Scientist: The target is a Kickxellaceae sulfur carrier required for molybdopterin biosynthesis: MVSVKVLYFASARDAAKNLEYETVTLSEDTGPRMTSVVDAITRRHPGLAAVLQTAAFSHNQVYCSGDDLEDIQVKDGDEIGIIPPVSGG

The starting minibinder is: QNARDLIEKLFKSLQKIREEKSEELLEELKKEVEENIKKFKDEKAIKDYLEIAAYFLEKLKKEGIFDPEKIEKIIKLIENQ

Co-folded model of the target and the binder:
């Protein structure tokens, strides 16, 4: 099992029951990736689906665009940030 | 300016600071944050941006590259906005 810490910023926190973070456990069967994390948190918090369409991400303090998520493997102990757009628009 | 672009720029600045271990770039990041908050029309957007900046500066502080007091001063400036 791979466990990652998911951080919820801004409107992502609102959509995740006001959690600042949570630990998410993933199966190792297919070498979990950032998309595995997105799928897992969407199942836990359906309200995140809309937020995640426009969110940026961080992987261990490194910025990731949504287009790159399936190419990024996650490991046990990794920290994943969910960072929606911050403009008021 | 796209709000996502400002977040991406923030992270690029943090990464460059980390890689070069540069106090000059750390001061430039402080100026970057101060300038960027003037670009938002919305108090919530300012607060959200500053929360993100403060969190990742706290992570940088814990990495031990710089005198933690220098980073803490920037964090306190951010939190007092």
């Amino acid at each position: 099992m791979v466990s990652v810490k998911v951080l919820y910023f801004a409107s992502a926190r609102d959509a995740a029951k006001n959690l600042e973070y949570e630990t998410v456990t993933l199966s190792e069967d297919t070498g979990p990736r950032m998309t595995s994390v997105v799928d897992a948190i969407t199942r836990r918090h359906p309200g995140l689906a809309a937020v995640l369409q426009t969110a940026a991400f961080s992987h261990n303090q490194v910025y990731c665009s949504g287009d790159d998520l399936e190419d990024i493997q996650v490991k046990d102990g990794d920290e994943i940030g969910i960072i929606p757009p911050v403009s008021g628009g | 300016q796209n709000a996502r672009d400002l977040i991406e720029k923030l992270f690029k600045s943090l990464q460059k600071i980390r890689e070069e271990k540069s106090e000059e770039l750390l001061e430039e990041l402080k100026k970057e944050v101060e300038e960027n908050i003037k670009k938002f029309k919305d108090e919530k957007a300012i607060k959200d941006y500053l929360e993100i900046a403060a969190y990742f500066l706290e992570k940088l502080k814990k990495e031990g590259i710089f005198d933690p007091e220098k980073i803490e001063k920037i964090i306190k400036l951010i939190e007092n906005q």

Where do they meet?

Colleague: Binder helices 1 and 3 cover the target's strand residues Phe9, Tyr63 and Ile83 and its loop around Val86. All structures and outcomes here are computed, and none is tested experimentally. Each round edits the parent, the best binder so far, and the contact partners we name are the target's.

Scientist: We begin with Tyr49Leu/Tyr55Trp in helix 3. Tyr49 grazes Val86, while Tyr55 rests on Leu7 and Phe9 and hydrogen-bonds to Glu79.

Colleague: Predicted affinity decreases. Leu49 meets Val86 and Trp55 adds Gln61, but the Glu79 bond disappears, and binder Phe56 leaves Phe9. Tyrosine's hydroxyl may matter more than a larger ring.

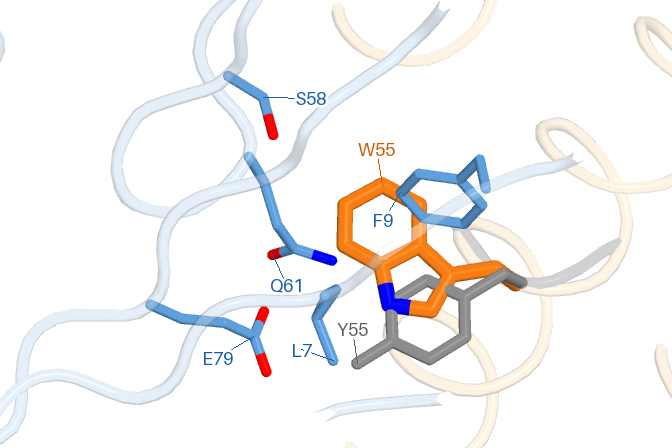
Tyr55Trp near target Leu7, Phe9 and Glu79, with the old side chain gray, the new one orange and target residues blue. Here and below, any dashes link polar atoms that lie close in one sampled model; the text follows the consensus of the predictions, so the two can differ.

Scientist: What about Ala3Ser/Phe56Tyr? Ala3, in helix 1, touches Val86 and Ser87; Phe56, in helix 3, touches Phe9, Ser58 and Gln61.

Colleague: This is expected to help, and it becomes the parent. Both keep their contacts, while Ser3 hydrogen-bonds to Ser87 and Tyr56 to Ser58. Either new hydroxyl could be responsible.

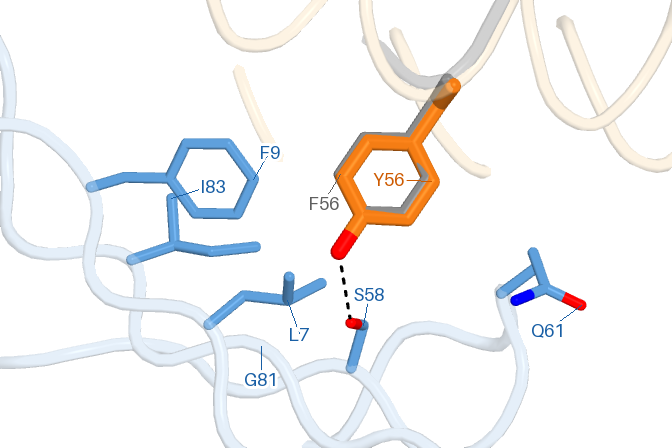
Phe56Tyr beside target Phe9, Ser58 and Gln61.

Scientist: Next is Glu8Ile/Phe11Leu/Gln15Thr/Lys44Arg. Along helix 1, Glu8 touches Tyr63, Phe11 spans Ser58, Gln61, Tyr63 and Ile83, and Gln15 has no steady partner. Lys44, in helix 3, brushes Asp14.

Colleague: Predicted affinity increases, so all four carry forward. Ile8 and Leu11 lie against Tyr63, Leu11 keeps Ile83, Thr15 skims the strand, and Arg44 forms a salt bridge with Asp14. Nonpolar cover for Tyr63 and the charge pair are both plausible contributors.

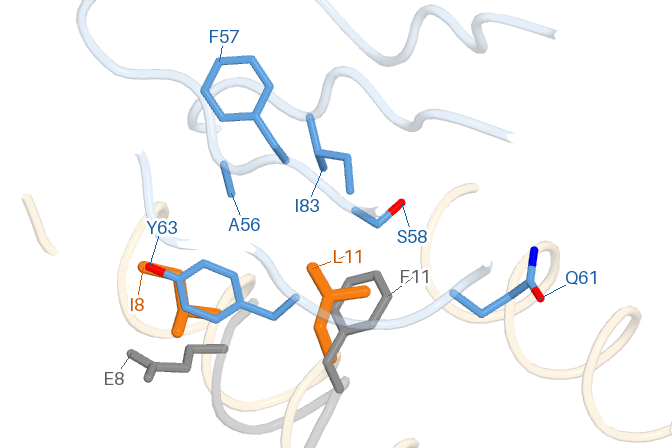
Phe11Leu and Glu8Ile around target Tyr63 and Ile83.

Scientist: And Arg4Tyr/Leu11Phe/Lys12Thr? Arg4, in helix 1, hydrogen-bonds to Thr54's backbone and touches Pro85. Leu11 and Lys12 both contact Tyr63.

Colleague: That is expected to hurt. Tyr4 trades its old partners for Ala56 and a bond to Tyr63, Phe11 adds Ser58, and Thr12 loses contact. Giving up the backbone bond may be part of the cost.

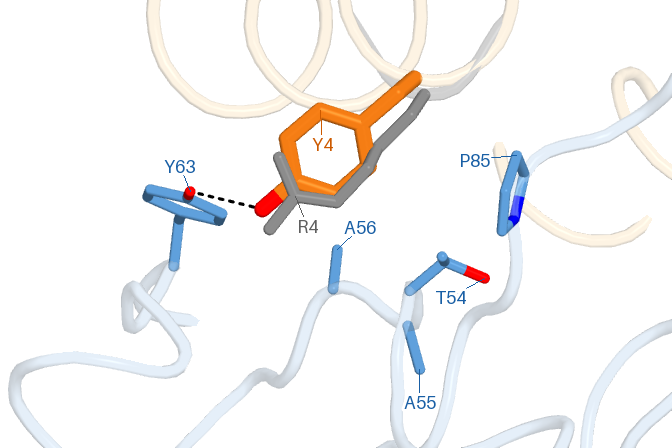
Arg4Tyr among target Thr54, Ala56, Tyr63 and Pro85.

Scientist: Suppose we take Arg4Tyr/Lys59Leu. Arg4 again holds Thr54, and Lys59, in helix 3, touches Gln61 and pairs with Glu79.

Colleague: Predicted affinity drops. Tyr4 settles on Ala55, Ala56 and Pro85 without the backbone bond, and Leu59 keeps only Gln61. Nonpolar contact seems a poor substitute for those polar links.

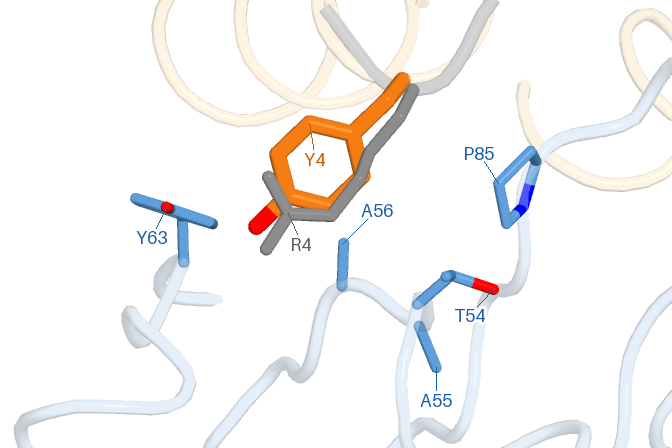
Arg4Tyr near target Thr54, Ala55, Ala56 and Pro85.

Scientist: Now Ile7Val/Phe40Met/Ala45Val/Ile52Leu. Ile7 touches Ile83 and Pro85, the loop residue Phe40 touches Val86, Ala45 meets Val86 and Ser87, and Ile52 meets Phe9 and Ile83.

Colleague: Predicted affinity decreases sharply. Val7 swaps Pro85 for Val86, Met40 loses the target, and binder Arg44 releases Asp14. Val45 and Leu52 keep their partners. This patch may need a precise shape as well as hydrophobicity.

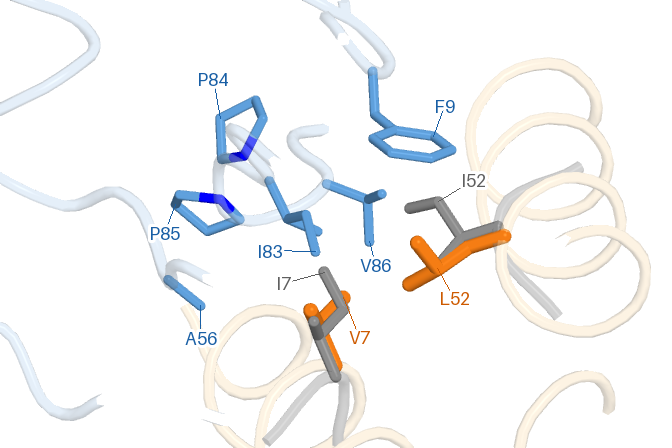
Ile7Val and Ile52Leu around target Phe9, Ile83 and Val86.

Scientist: How does Ile7Lys/Tyr55Glu fare? Ile7 sits on Ile83 and Pro85, and Tyr55 on Leu7, Phe9 and Glu79.

Colleague: It is expected to hurt badly, and no reliable binding arrangement emerges. Both edits would put charges against nonpolar surface, and Glu55 would probably repel Glu79.

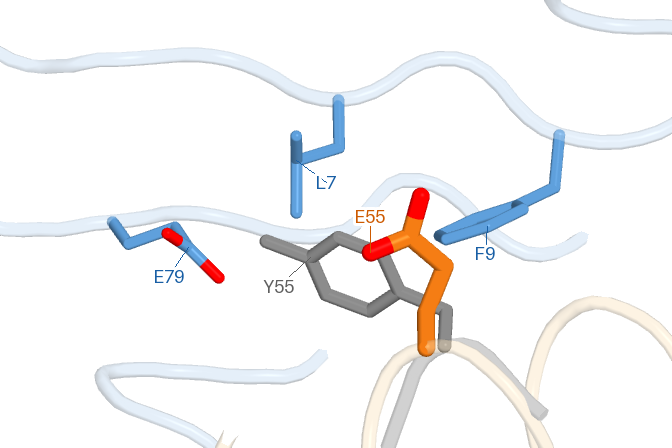
Tyr55Glu, laid onto the parent's pose, near target Leu7, Phe9 and Glu79.

Scientist: Then Leu14Ile/Asp48Glu/Asp67Ser. Only Asp48, in helix 3, has steady partners, Ala10 and Val86.

Colleague: Predicted affinity is essentially unchanged, so the parent stays. Glu48 keeps both and adds hydrogen bonds to Ser87, while the others remain out of contact. The new bonds may merely replace bonds to water.

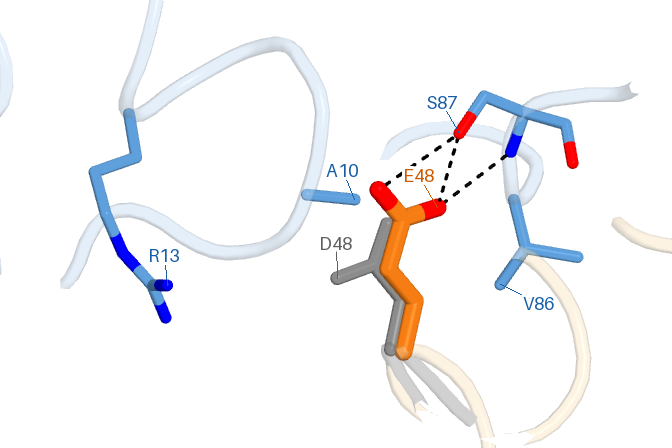
Asp48Glu beside target Ala10, Val86 and Ser87.

Scientist: What of Asp5Glu/Lys47Arg/Tyr56Phe? Asp5 and Lys47 have no steady partners. Tyr56 contacts Phe9, Gln61 and Ile83 and hydrogen-bonds to Ser58.

Colleague: Predicted affinity increases, giving a new parent. Glu5 and Arg47 stay clear, and Phe56 keeps the packing without the bond, so that hydroxyl looks dispensable. Binder Thr15 now touches Val62 and bonds to Tyr63's backbone, and binder Arg18 reaches Gln61. Which edit brings this about is unclear.

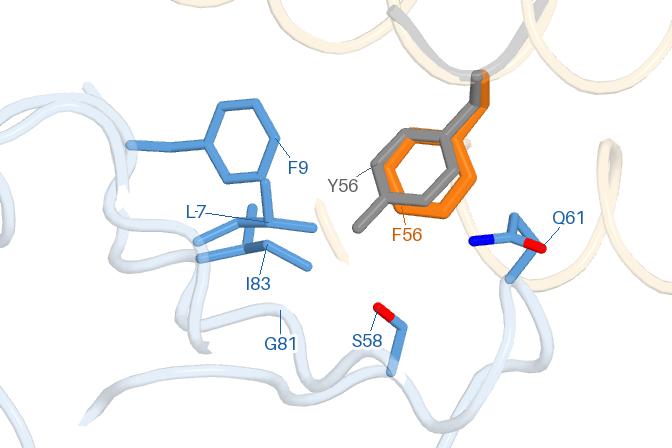
Tyr56Phe among target Phe9, Ser58, Gln61 and Ile83.

Scientist: Consider Phe40Leu/Arg44Asp. Phe40 leans on Val86, and Arg44 pairs with Asp14.

Colleague: The pair is expected to hurt. Leu40 still meets Val86, but Asp44 loses the salt bridge, and binder Phe56 leaves Ile83. An acid near Asp14 is probably unwelcome.

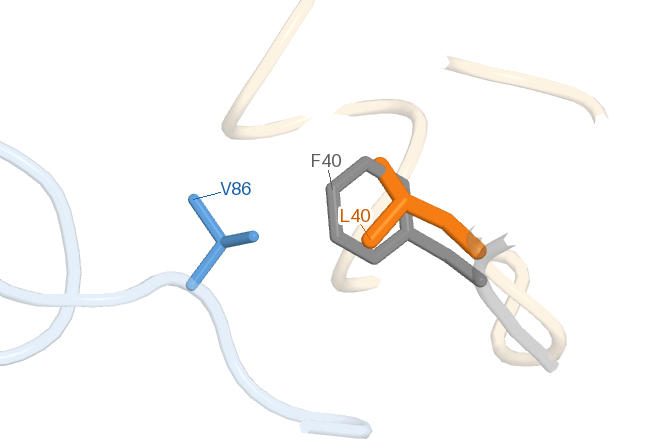
Phe40Leu beside target Val86.

Scientist: And Arg4Gln/Arg18His/Ala45Ile? Arg4 holds Thr54 and Pro85, Arg18 touches Gln61, and Ala45 touches Val86.

Colleague: Predicted affinity falls steeply. Gln4 keeps the backbone bond, His18 only brushes the target, and Ile45 stays on Val86. Binder Ser3 and Phe40 both lose Val86, however, and the Asp14 bridge breaks. Extra bulk at 45 might push the loop away.

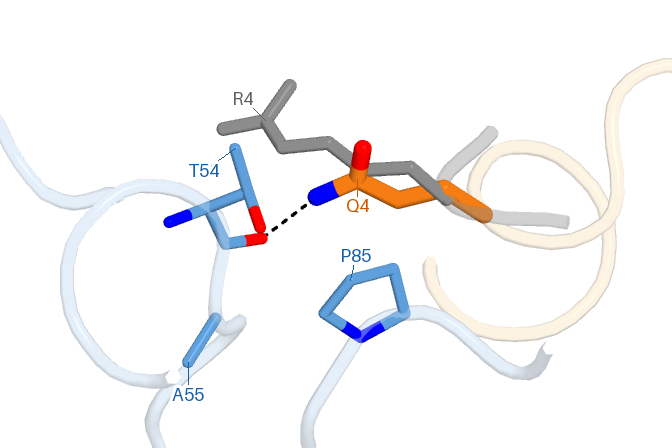
Arg4Gln near target Thr54 and Pro85.

Scientist: Next comes Arg4Ile/Ile8Asp/Tyr49Phe/Tyr55Asp. Arg4 bonds to Thr54, Ile8 covers Tyr63, Tyr49 grazes Val86, and Tyr55 spans Leu7, Phe9 and Glu79.

Colleague: Expect it to hurt severely, as the prediction finds no convincing pose. Isoleucine's side chain cannot hydrogen-bond, and the aspartates would face aromatic surfaces, with Asp55 also near Glu79. Any of these could contribute.

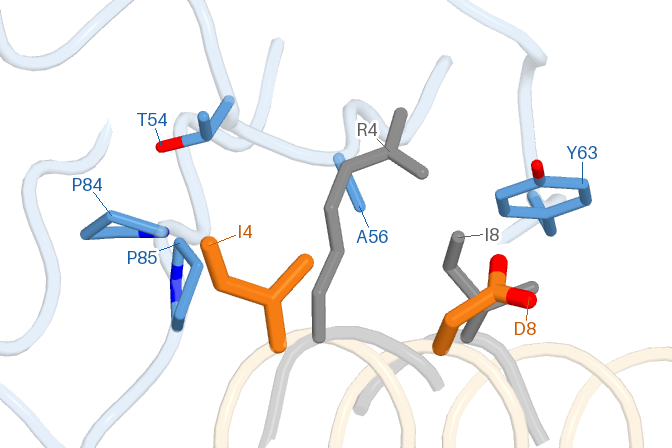
Arg4Ile and Ile8Asp, laid onto the parent's pose, near target Thr54, Tyr63 and Pro85.

Scientist: What happens with Ile7Val/Ile8Met/Lys12Asp/Arg44Lys? Ile7 contacts Ile83 and Val86, Ile8 and Lys12 contact Tyr63, and Arg44 pairs with Asp14.

Colleague: There is a large decrease in predicted affinity. Met8 and Lys44 keep their partners, but Val7 loses Ile83 and Asp12 loses Tyr63. Binder Thr15 also lets go, and binder Phe56 leaves Phe9. Shorter side chains may seat helix 1 less securely.

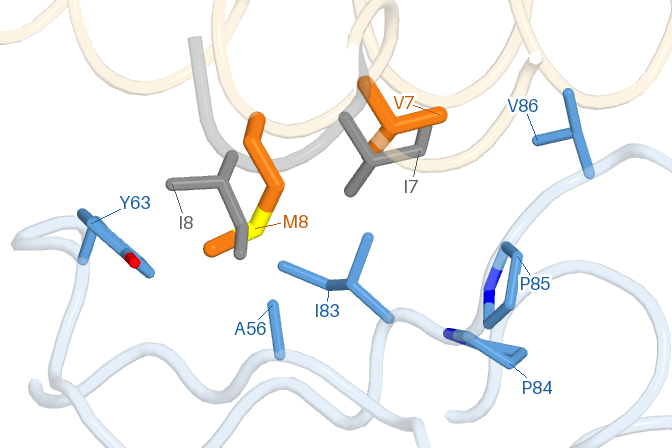
Ile7Val and Ile8Met near target Tyr63, Ile83 and Val86.

Scientist: Take Ser3Val/Arg4Gln/Arg18Ser/Lys59Tyr. Ser3 bonds to Val86's backbone and Arg4 to Thr54's. Arg18 and Lys59 touch Gln61, and Lys59 pairs with Glu79.

Colleague: These are expected to hurt substantially. Val3 only packs on Val86, Ser18 loses contact, and Tyr59 keeps Gln61 without the salt bridge. Gln4 bonds to the backbones of both Thr54 and Ile83, which apparently cannot offset the losses.

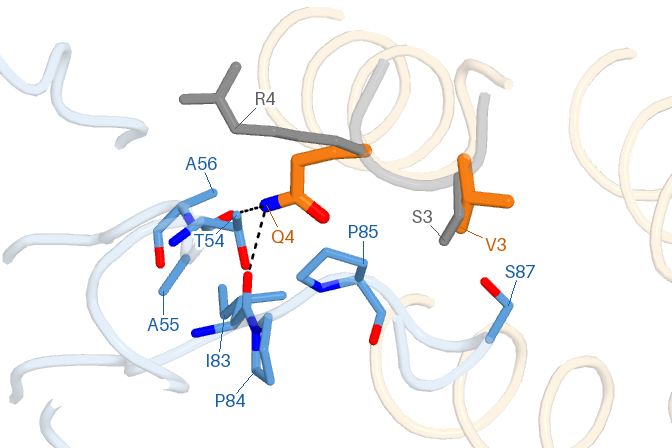
Arg4Gln and Ser3Val near target Thr54, Ile83 and Pro85.

Scientist: How about Leu11Phe/Thr15His/Arg44Asn/Asp48Gly? Leu11 touches Tyr63 and Ile83, Thr15 holds Val62 and Tyr63, Arg44 pairs with Asp14, and Asp48 meets Ala10 and Val86.

Colleague: Predicted affinity decreases, and the binder shifts. Phe11 adds Ser58 and Gln61, His15 bonds to Gln61, Asn44 bonds to Ser11, and Gly48 hardly reaches Ala10. The new contacts seem not to repay losing the Asp14 bridge and the backbone bonds from binder Ser3 and Arg4.

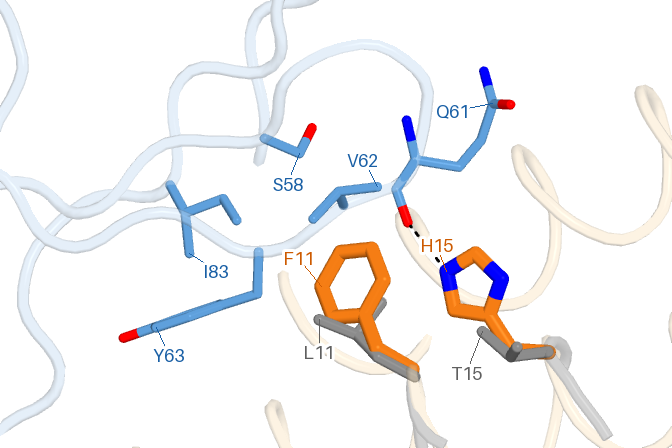
Leu11Phe and Thr15His near target Gln61, Val62 and Tyr63, with the old binder laid onto the new pose.

Scientist: And Leu11Gln/Phe40Val/Tyr49Met/Phe56Gln? Leu11 covers Tyr63 and Ile83, Phe40 touches Val86, Tyr49 grazes it, and Phe56 spans Phe9, Ser58, Gln61 and Ile83.

Colleague: Predicted affinity plunges, with no dependable placement on the target. The glutamines would bring polar amides to the hydrophobic center, where shedding their water is probably costly.

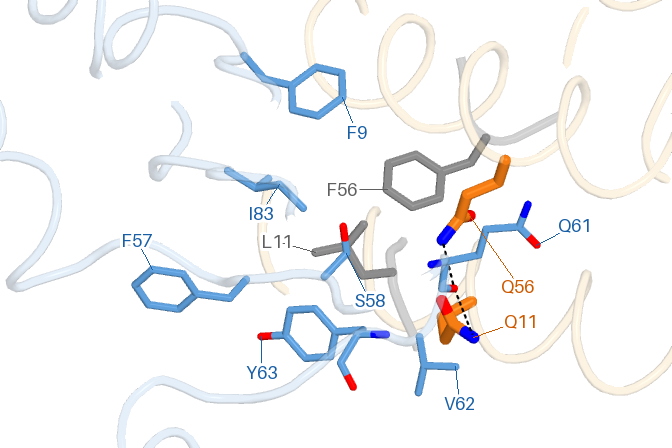
Phe56Gln and Leu11Gln around target Phe9, Tyr63 and Ile83.

Scientist: Which design comes out best?

Colleague: The parent from round nine, with a confidently modelled interface and far higher predicted affinity than the start. It carries Ala3Ser/Asp5Glu/Glu8Ile/Phe11Leu/Gln15Thr/Lys44Arg/Lys47Arg, with position 56 back to phenylalanine: QNSRELIIKLLKSLTKIREEKSEELLEELKKEVEENIKKFKDERAIRDYLEIAAYFLEKLKKEGIFDPEKIEKIIKLIENQ

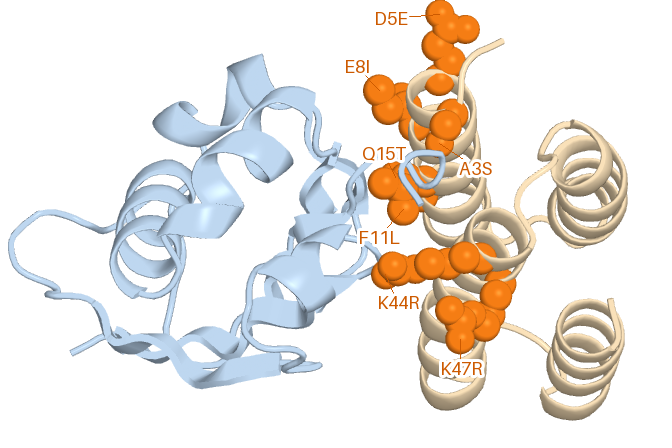
The final complex, target pale blue and binder pale orange, with side chains that differ from the start as orange spheres.

Scientist: So what does this target want from a binder?

Colleague: The predictions favor a fitted hydrophobic center, with binder Ile7, Ile8, Leu11, Ile52 and Phe56 covering the target's Phe9, Tyr63 and Ile83. Binder Phe40 and a small Ala45 meet Val86, and Tyr55 offers a ring to Leu7 and Phe9 and a hydroxyl to Glu79.

Around that center, they favor hydrogen bonds from binder Ser3, Arg4 and Thr15 to the target's backbone. They also favor complementary charges: binder Arg44, Lys59 and the never-edited Glu51 opposite the target's Asp14, Glu79 and Arg13.

Since the edits come in groups, individual preferences remain inferences. Still, the predictions argue against charged or polar side chains in the center, acids facing Asp14 or Glu79, shortening position 7, enlarging position 45, and adding contacts at the expense of these anchors.